# Side-chain changes in a nanobody against a MarR-type helix-turn-helix protein

A surface that mixes aromatic rings, aliphatic side chains and polar amides poses a double problem: a binder must cover the nonpolar groups closely while leaving the polar ones with hydrogen-bond partners. Such a site was examined on an HTH marR-type domain-containing protein from Betaproteobacteria, with a 116-residue nanobody (VHH) as the binder. All structures and outcomes were computed predictions, and none was tested experimentally.

Target sequence: MDKTQTPFVSAYLRFLQLTKVVQALPDGQEMDANEQALLESVVLRWYENQPMTVREAISLAALGSPATLHKRITRLREKDMLSTLNLEGDRRAKFLIPTQRTLDFFQHLGQSMQQANTNQPA

Starting nanobody: QLQLVESGGGLVQAGGSMRLSCAASGSISIFGMGWHRQAPGKQRELVAAIVLDRIYYDDSVKGRFTISRDNTKNTVYLQMNSLKVEDTAVYYCARAIGVNAVPEYWGQGTQVTVSS

Structure prediction before any mutation:
């Protein structure tokens, strides 16, 4: 029996297979890869207790132009994946926070990561 | 409108333990949930907060208090051990965007009194 397996390569590839299924679910089915990348960036900052303003999010040059990013934020808000919060004292900063729908989507991705890490095929 | 209802307060002797609960009328899973307290004549202060698996404690309660949540019950808990007279306060449950953000929603409070 070959004991020099590459279990983390296989686990990651199984995770990629499973993410296609999650993206087909109602919570993820209308979101394209560019929208998901922006969502993940925004949600990670929120998780780190450093939530992103709309102004910061449209300045993520690696993800697109400001105009393109503004359209993606609008689409993500229309899909109920992101919401905004103004802080008291209104300096016109709008902070982006995830919605429950986003957490449900990420929960499914997390379950996929756990499933992909098993030694058994899906 | 989200409602937060605290329970579990009361009178306890110094060195004792008490567990507070905060029941939310809606989902708490993506928000910062926290416990604040206000002692007589003092400003309300953050005691503990939790967002997903990230937890904050004020230095005055570290090692004695434990915050936790059960998202399926929309409930947040504060286990308070080794209570001191200076822990006497009204304890408020709150929901915010994150640990350091100003809360959007507050409960009505529950009194905790620690007697010597």
């Amino acid at each position: 029996m070959d004991k020099t397996q590459t279990p983390f390569v296989s686990a990651y590839l199984r995770f990629l297979q499973l993410t296609k299924v999650v993206q087909a679910l109602p919570d993820g089915q209308e979101m394209d890869a560019n929208e998901q990348a922006l969502l993940e960036s925004v949600v990670l900052r929120w998780y780190e207790n450093q939530p992103m303003t709309v102004r910061e999010a449209i300045s993520l040059a690696a993800l697109g132009s400001p105009a393109t990013l503004h359209k993606r934020i609008t689409r993500l808000r229309e899909k109920d994946m992101l919401s905004t919060l103004n802080l008291e004292g209104d300096r016109r900063a709008k902070f982006l926070i995830p919605t429950q729908r986003t957490l449900d989507f990420f929960q499914h991705l997390g379950q996929s990561m756990q499933q992909a890490n098993t030694n058994q095929p899906a | 409108q989200l409602q937060l209802v605290e329970s579990g307060g009361g009178l306890v002797q110094a060195g004792g333990s008490m567990r507070l609960s905060c029941a939310a009328s809606g989902s708490i899973s993506i928000f910062g949930m926290g416990w604040h307290r206000q002692a007589p004549g003092k400003q309300r202060e953050l005691v503990a907060a939790i967002v997903l698996d990230r937890i904050y404690y004020d230095d005055s309660v570290k090692g004695r208090f434990t915050i936790s949540r059960d998202n399926t019950k929309n409930t947040v808990y504060l286990q308070m051990n080794s209570l001191k007279v200076e822990d006497t306060a009204v304890y408020y449950c709150a929901r915010a965007i994150g640990v350091n953000a100003v809360p959007e929603y507050w409960g009505q409070g529950t009194q905790v009194t620690v007697s010597s």

Residues were numbered sequentially along each chain, not by an antibody scheme. Each design made one change to the best sequence so far, termed the reference. The first reference was the starting nanobody, which could not be placed on the target with confidence.

## CDR2, CDR1 and the target helices

The Val51Leu change in CDR2 was predicted to strengthen the interaction with the target. The binder now adopted a defined pose, with Leu51 lying against target Trp46. Leucine is one carbon longer than valine and branches farther from the backbone, which may have let it meet the indole ring more fully. This design became the reference.

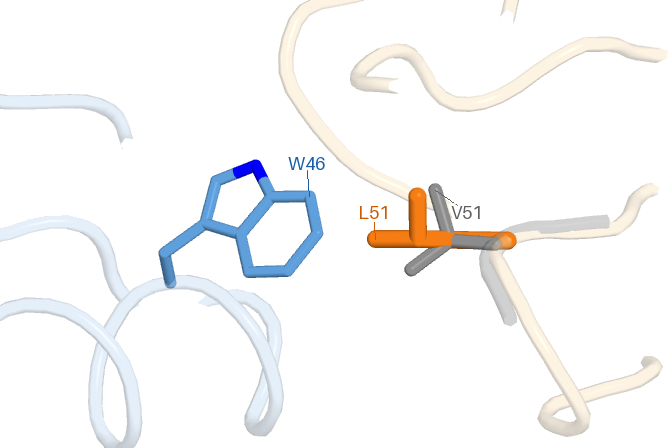
Val51Leu is shown with the old side chain in gray, the new one in orange and target Trp46 in blue. Here and below, any dashes link polar atoms that lie close in one sampled model; the text follows the consensus of the predictions, so the two can differ.

Against the target, the Arg54Phe variant was predicted to perform far worse than the reference. Binder Arg54 had rested on target Tyr47 and hydrogen-bonded to its backbone, whereas the variant had no reliable placement. A phenyl ring cannot donate that bond, and it may also have been too hydrophobic for this part of CDR2. Arg54 was retained.

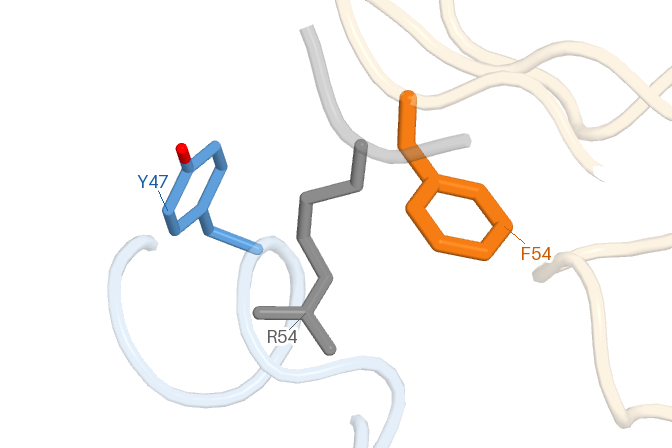
Arg54Phe is shown beside target Tyr47.

For the Leu52Arg variant, predicted affinity fell sharply. Leu52 of CDR2 had contacted both Trp46 and Tyr47 of the target, and with arginine the complex could no longer be modelled confidently. The likely cause was the exchange of a compact nonpolar group for a long, charged one that is costly to remove from water. The change was discarded.

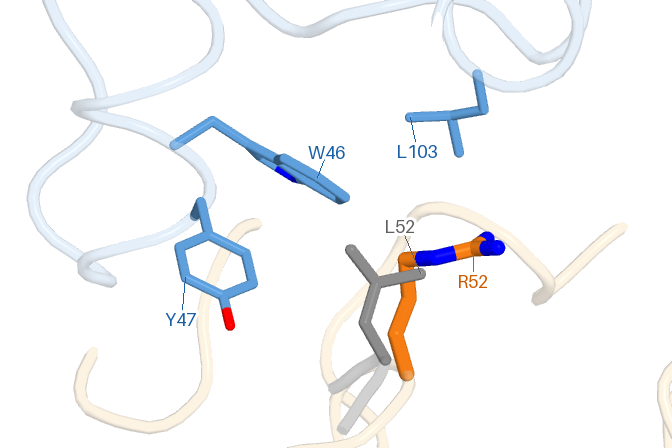
Leu52Arg is shown with target Trp46, Tyr47 and Leu103.

As a result of Ser29Tyr in CDR1, computed affinity decreased. Serine had hydrogen-bonded to target Gln100, while tyrosine instead lay against target Gln100 and Leu103. The backbone hydrogen bond to target Trp46 passed from binder Ile30 to binder Ile97, and binder Glu104 shifted from target Leu87 to Leu85. The larger ring apparently disturbed the pose without repaying the lost polar contact, and Ser29 was kept.

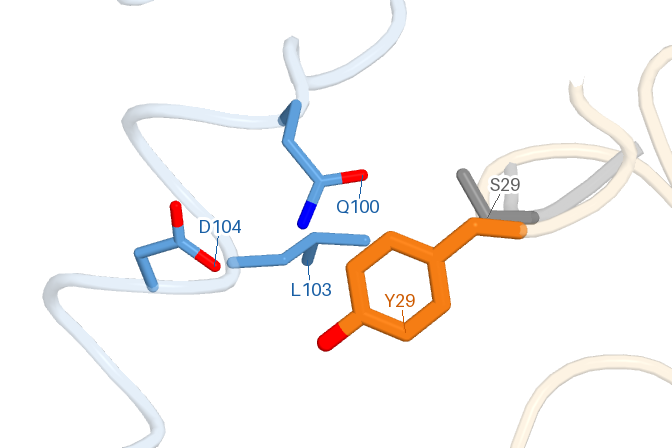
Ser29Tyr is shown with target Gln100, Leu103 and Asp104.

Leu51Ser was expected to leave the nanobody binding much less tightly. Leucine had covered part of target Trp46, and serine gave no dependable pose. A short hydroxyl-bearing side chain presumably offered too little nonpolar surface to the indole. The reference was unchanged.

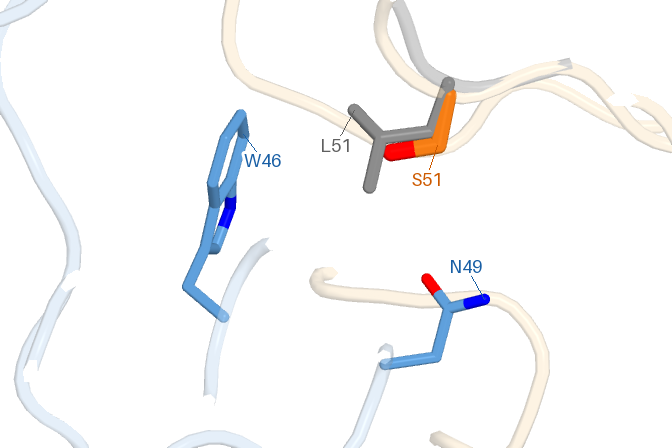
Leu51Ser is shown with target Trp46 and Asn49.

With Ile30Val in CDR1, the modelled binder held the target much more firmly. Valine preserved the backbone hydrogen bond to target Trp46 and the contact with target Leu103, and it also reached target Pro98 and Thr99. The neighboring binder Phe31 gained contact with target Ile97. Removing a single carbon thus broadened the interface, possibly by allowing the loop to settle closer. The reference became Ile30Val/Val51Leu.

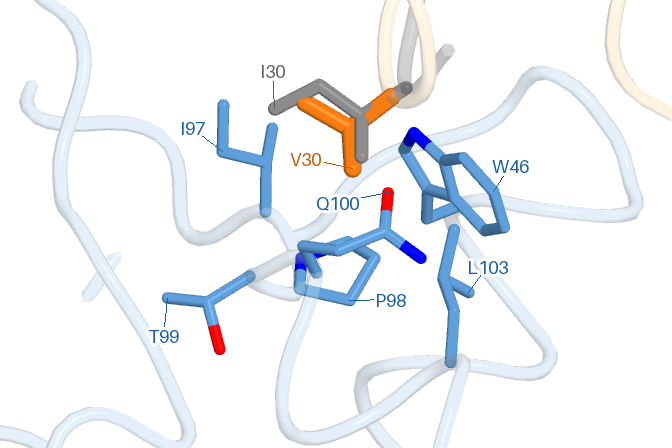
Ile30Val is shown with target Trp46, Ile97, Pro98, Thr99, Gln100 and Leu103.

## CDR3 and binder position 51

The Pro103Ile change in CDR3 strengthened the predicted interaction. Neither residue made a persistent contact with the target, so the effect appeared indirect. Binder Val99 gained packing against target Asn49, binder Asn100 formed a backbone hydrogen bond to the same residue, and binder Phe31 reached target Leu85. Meanwhile, binder Ile97 lost contact with target Leu87 and Ile97, and binder Glu104 eased away from target Leu87. Removing the backbone constraint of proline may have let CDR3 rearrange around Asn49. The change was carried forward, giving Ile30Val/Val51Leu/Pro103Ile.

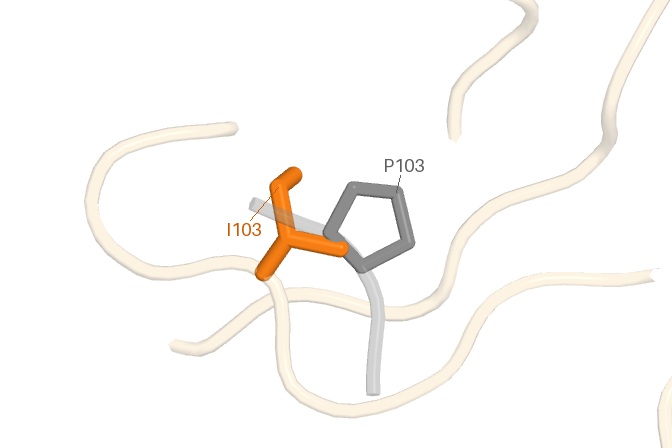
Pro103Ile is shown with no target residue near enough to be drawn.

The Gly98Glu variant performed far worse than the reference in the predictions. Binder Gly98 had only grazed target Trp46, Asn49 and Pro51, and glutamate left the binding mode uncertain. Sparse contact by a glycine need not mean spare room, and here a charged side chain probably could not be accommodated. Glycine was retained.

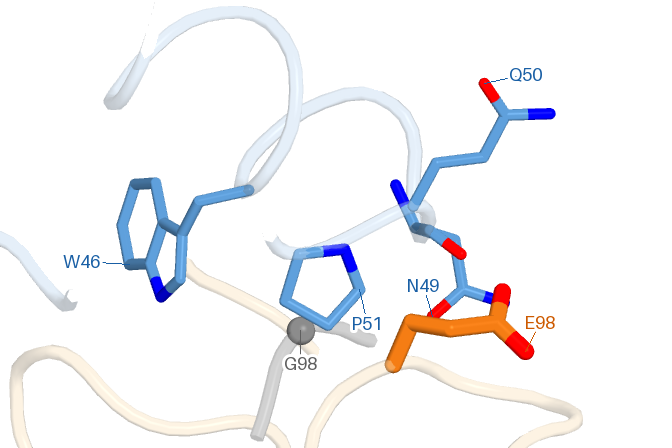
Gly98Glu is shown laid onto the earlier design's pose, with target Trp46, Asn49, Gln50 and Pro51.

For the Leu51Pro variant, computed affinity dropped steeply. The reference had placed leucine against target Trp46, but no trustworthy complex emerged with proline. Although nonpolar, proline has a short reach and lacks a backbone amide hydrogen, so it may have both missed the indole and distorted CDR2. It was not adopted.

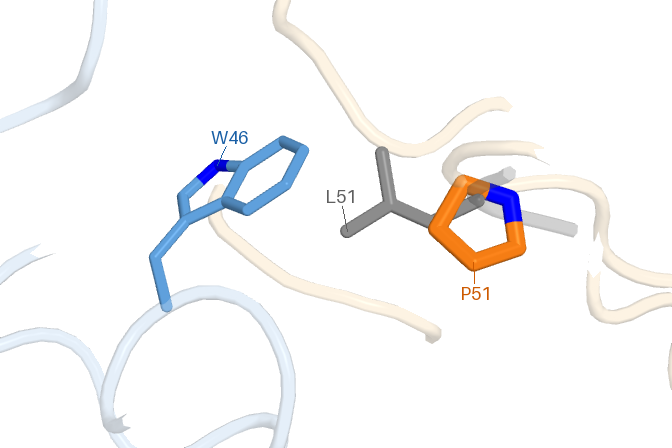
Leu51Pro is shown beside target Trp46.

As a result of Glu104Phe in CDR3, predicted affinity was neither appreciably gained nor lost. Glutamate had only skimmed target Leu85 and Leu87, whereas phenylalanine sat against Leu85. Binder Phe31 lost its own contact with that leucine, and binder Ile97 regained contact with target Ile97. Nonpolar packing seemed to have been redistributed with little net benefit, and the reference kept Glu104.

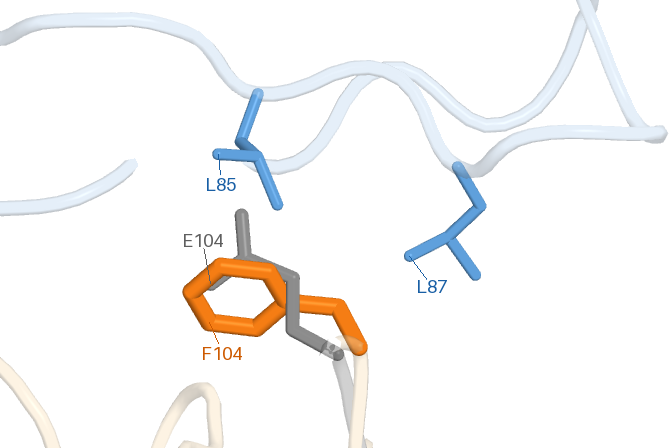
Glu104Phe is shown with target Leu85 and Leu87.

Leu51Val, which restored the starting residue, was expected to leave the nanobody binding less tightly. Valine still touched target Trp46, but binder Asp53 no longer packed against target Tyr47. The shorter side chain may have shifted how CDR2 sat across the aromatic pair. The result agreed with the earlier preference for leucine, which was kept.

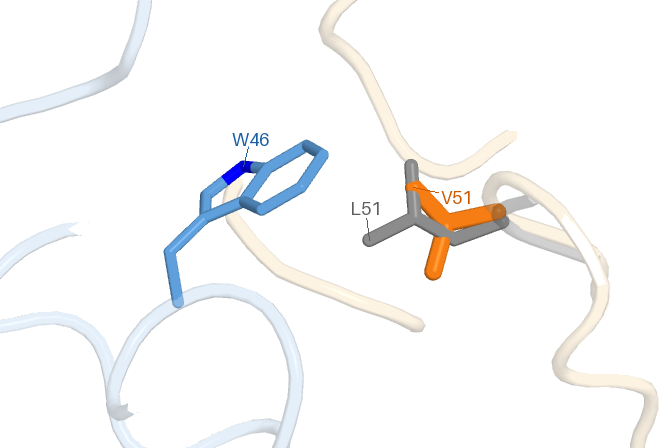
Leu51Val is shown beside target Trp46.

With Leu51Trp, the modelled binder held the target much less firmly. Tryptophan contacted target Tyr47 as well as Trp46, while binder Ile97 gained contact with target Ile97 and binder Glu104 with target Leu87. These added contacts did not explain the decline, although the bulky ring may have introduced strain. Leu51 again remained.

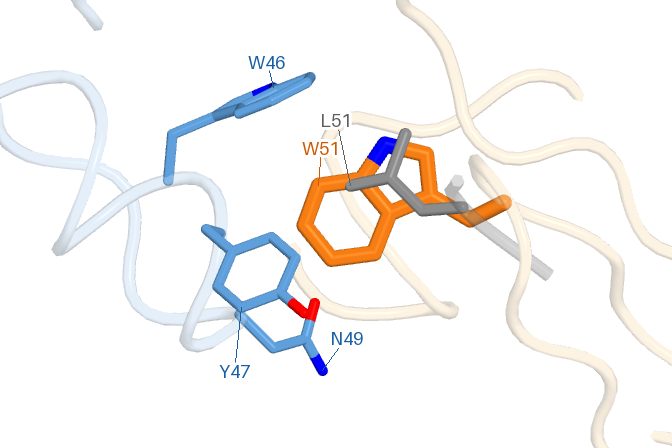
Leu51Trp is shown with target Trp46, Tyr47 and Asn49.

## The target's Asn49 loop, adjoining helix and strands

The Gly98Val change was predicted to weaken the interaction greatly. Valine pressed against target Trp46, Asn49 and Pro51, which glycine had merely brushed, and binder Ile97 gained a backbone hydrogen bond to target Trp46 and contact with target Ile97. However, the hydrogen bonds from binder Asn100 and Ala101 to target Asn49 disappeared. Together with Gly98Glu, this suggested that even an uncharged side chain here displaced CDR3 from its polar partner. The change was rejected.

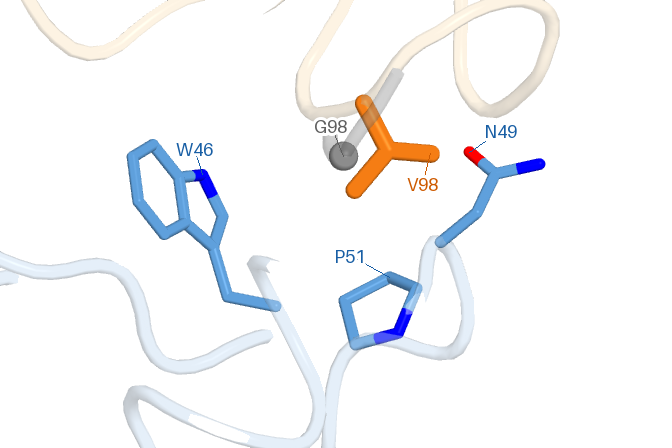
Gly98Val is shown with target Trp46, Asn49 and Pro51.

Against the target, the Arg54Lys variant was computed to perform about on par with the reference. Lysine maintained the packing against target Tyr47 but not the hydrogen bond to its backbone. That bond therefore appeared dispensable, and the earlier result with phenylalanine more plausibly reflected the loss of a flexible, positively charged side chain. The reference kept Arg54.

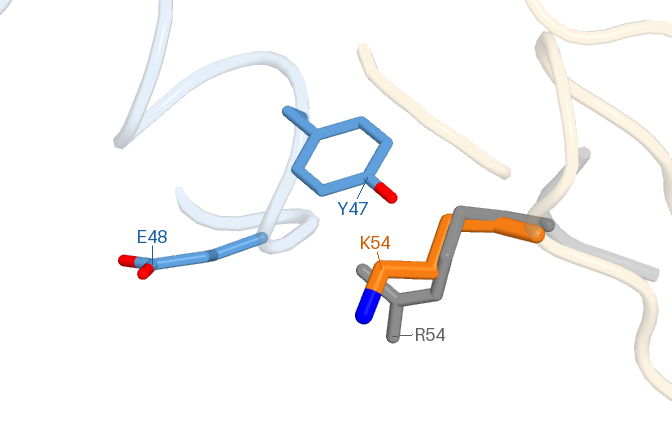
Arg54Lys is shown with target Tyr47 and Glu48.

For the binder's Ile97Tyr variant, predicted affinity fell far below that of the reference. Tyrosine preserved the contacts of isoleucine with target Pro51, Leu85 and Phe95, reached target Ile97 and hydrogen-bonded to the backbone of target Leu96. Yet binder Asn100 lost its hydrogen bonds to target Asn49, and binder Phe31 left target Leu85. The ring seemed to fit only at the expense of its neighbors, and isoleucine was retained.

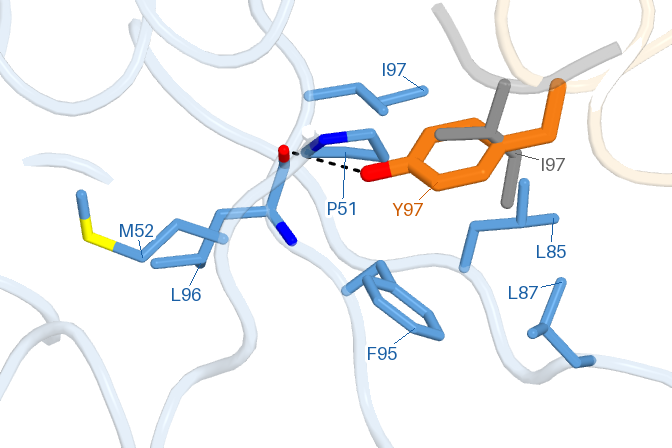
Binder Ile97Tyr is shown with target residues including Pro51, Leu85, Phe95, Leu96 and Ile97.

As a result of Ile97Phe in the binder, much computed affinity was lost. Phenylalanine added target Leu87 to the existing contacts at this position, binder Leu51 reached target Tyr47, and binder Val99 moved from target Asn49 to Gln50. The backbone hydrogen bonds of binder Val99 and Asn100 to target Asn49 were broken. Both aromatic replacements thus disturbed bonding to Asn49, which pointed to ring bulk more than to the tyrosine hydroxyl. This change was also discarded.

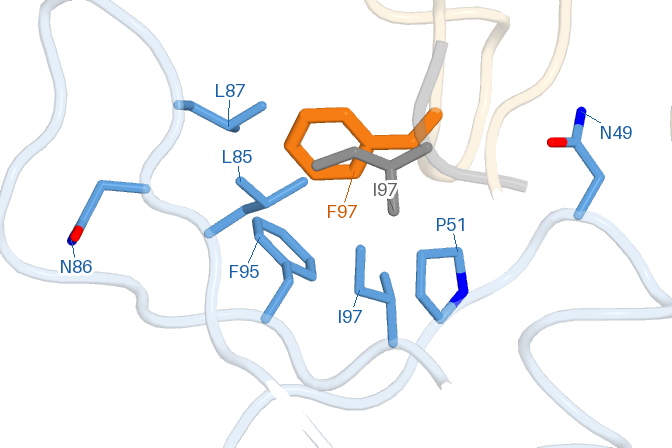
Binder Ile97Phe is shown with target residues including Asn49, Pro51, Leu85, Leu87 and Phe95.

## The assembled interface

The best design overall was Ile30Val/Val51Leu/Pro103Ile. It was predicted to perform far better than the starting nanobody, and its interface was modelled with confidence.

Final nanobody: QLQLVESGGGLVQAGGSMRLSCAASGSISVFGMGWHRQAPGKQRELVAAILLDRIYYDDSVKGRFTISRDNTKNTVYLQMNSLKVEDTAVYYCARAIGVNAVIEYWGQGTQVTVSS

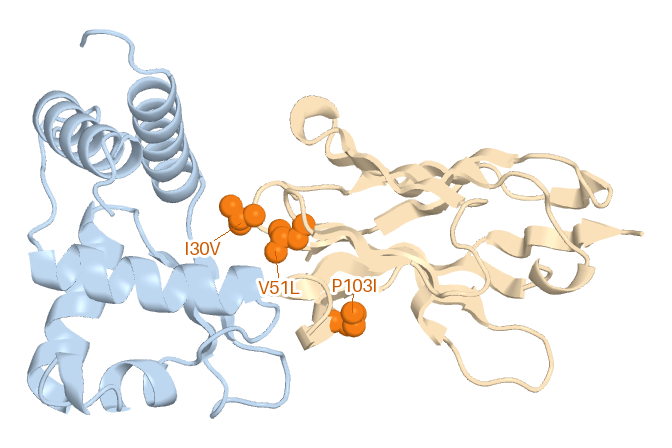
The whole final complex is shown with the target in pale blue, the binder in pale orange and the side chains that differ from the start as orange spheres.

At target Trp46 and Tyr47, the predictions favored medium-sized aliphatic side chains from CDR2. Leucine was preferred to valine, serine, proline and tryptophan at binder position 51, and to arginine at position 52. Binder Asp53 hydrogen-bonded to Tyr47, and position 54 accepted arginine or lysine but not phenylalanine. In CDR1, the favored residues were a small polar serine at position 29, facing target Gln100, and a compact valine at position 30, against target Thr99 and Leu103. Binder Phe31 covered target Leu85 and Ile97.

In CDR3, the predictions favored isoleucine over aromatic rings at position 97, against target Pro51, Leu85 and Phe95, along with glycine at position 98 and isoleucine over proline at position 103. These choices appeared to let binder Val99, Asn100 and Ala101 form backbone hydrogen bonds to target Asn49, while binder Val102 rested on target Leu87 and Phe95. The main things to avoid were polar or charged replacements for the CDR2 leucines and added bulk that gained local packing at the cost of the hydrogen bonds to target Asn49.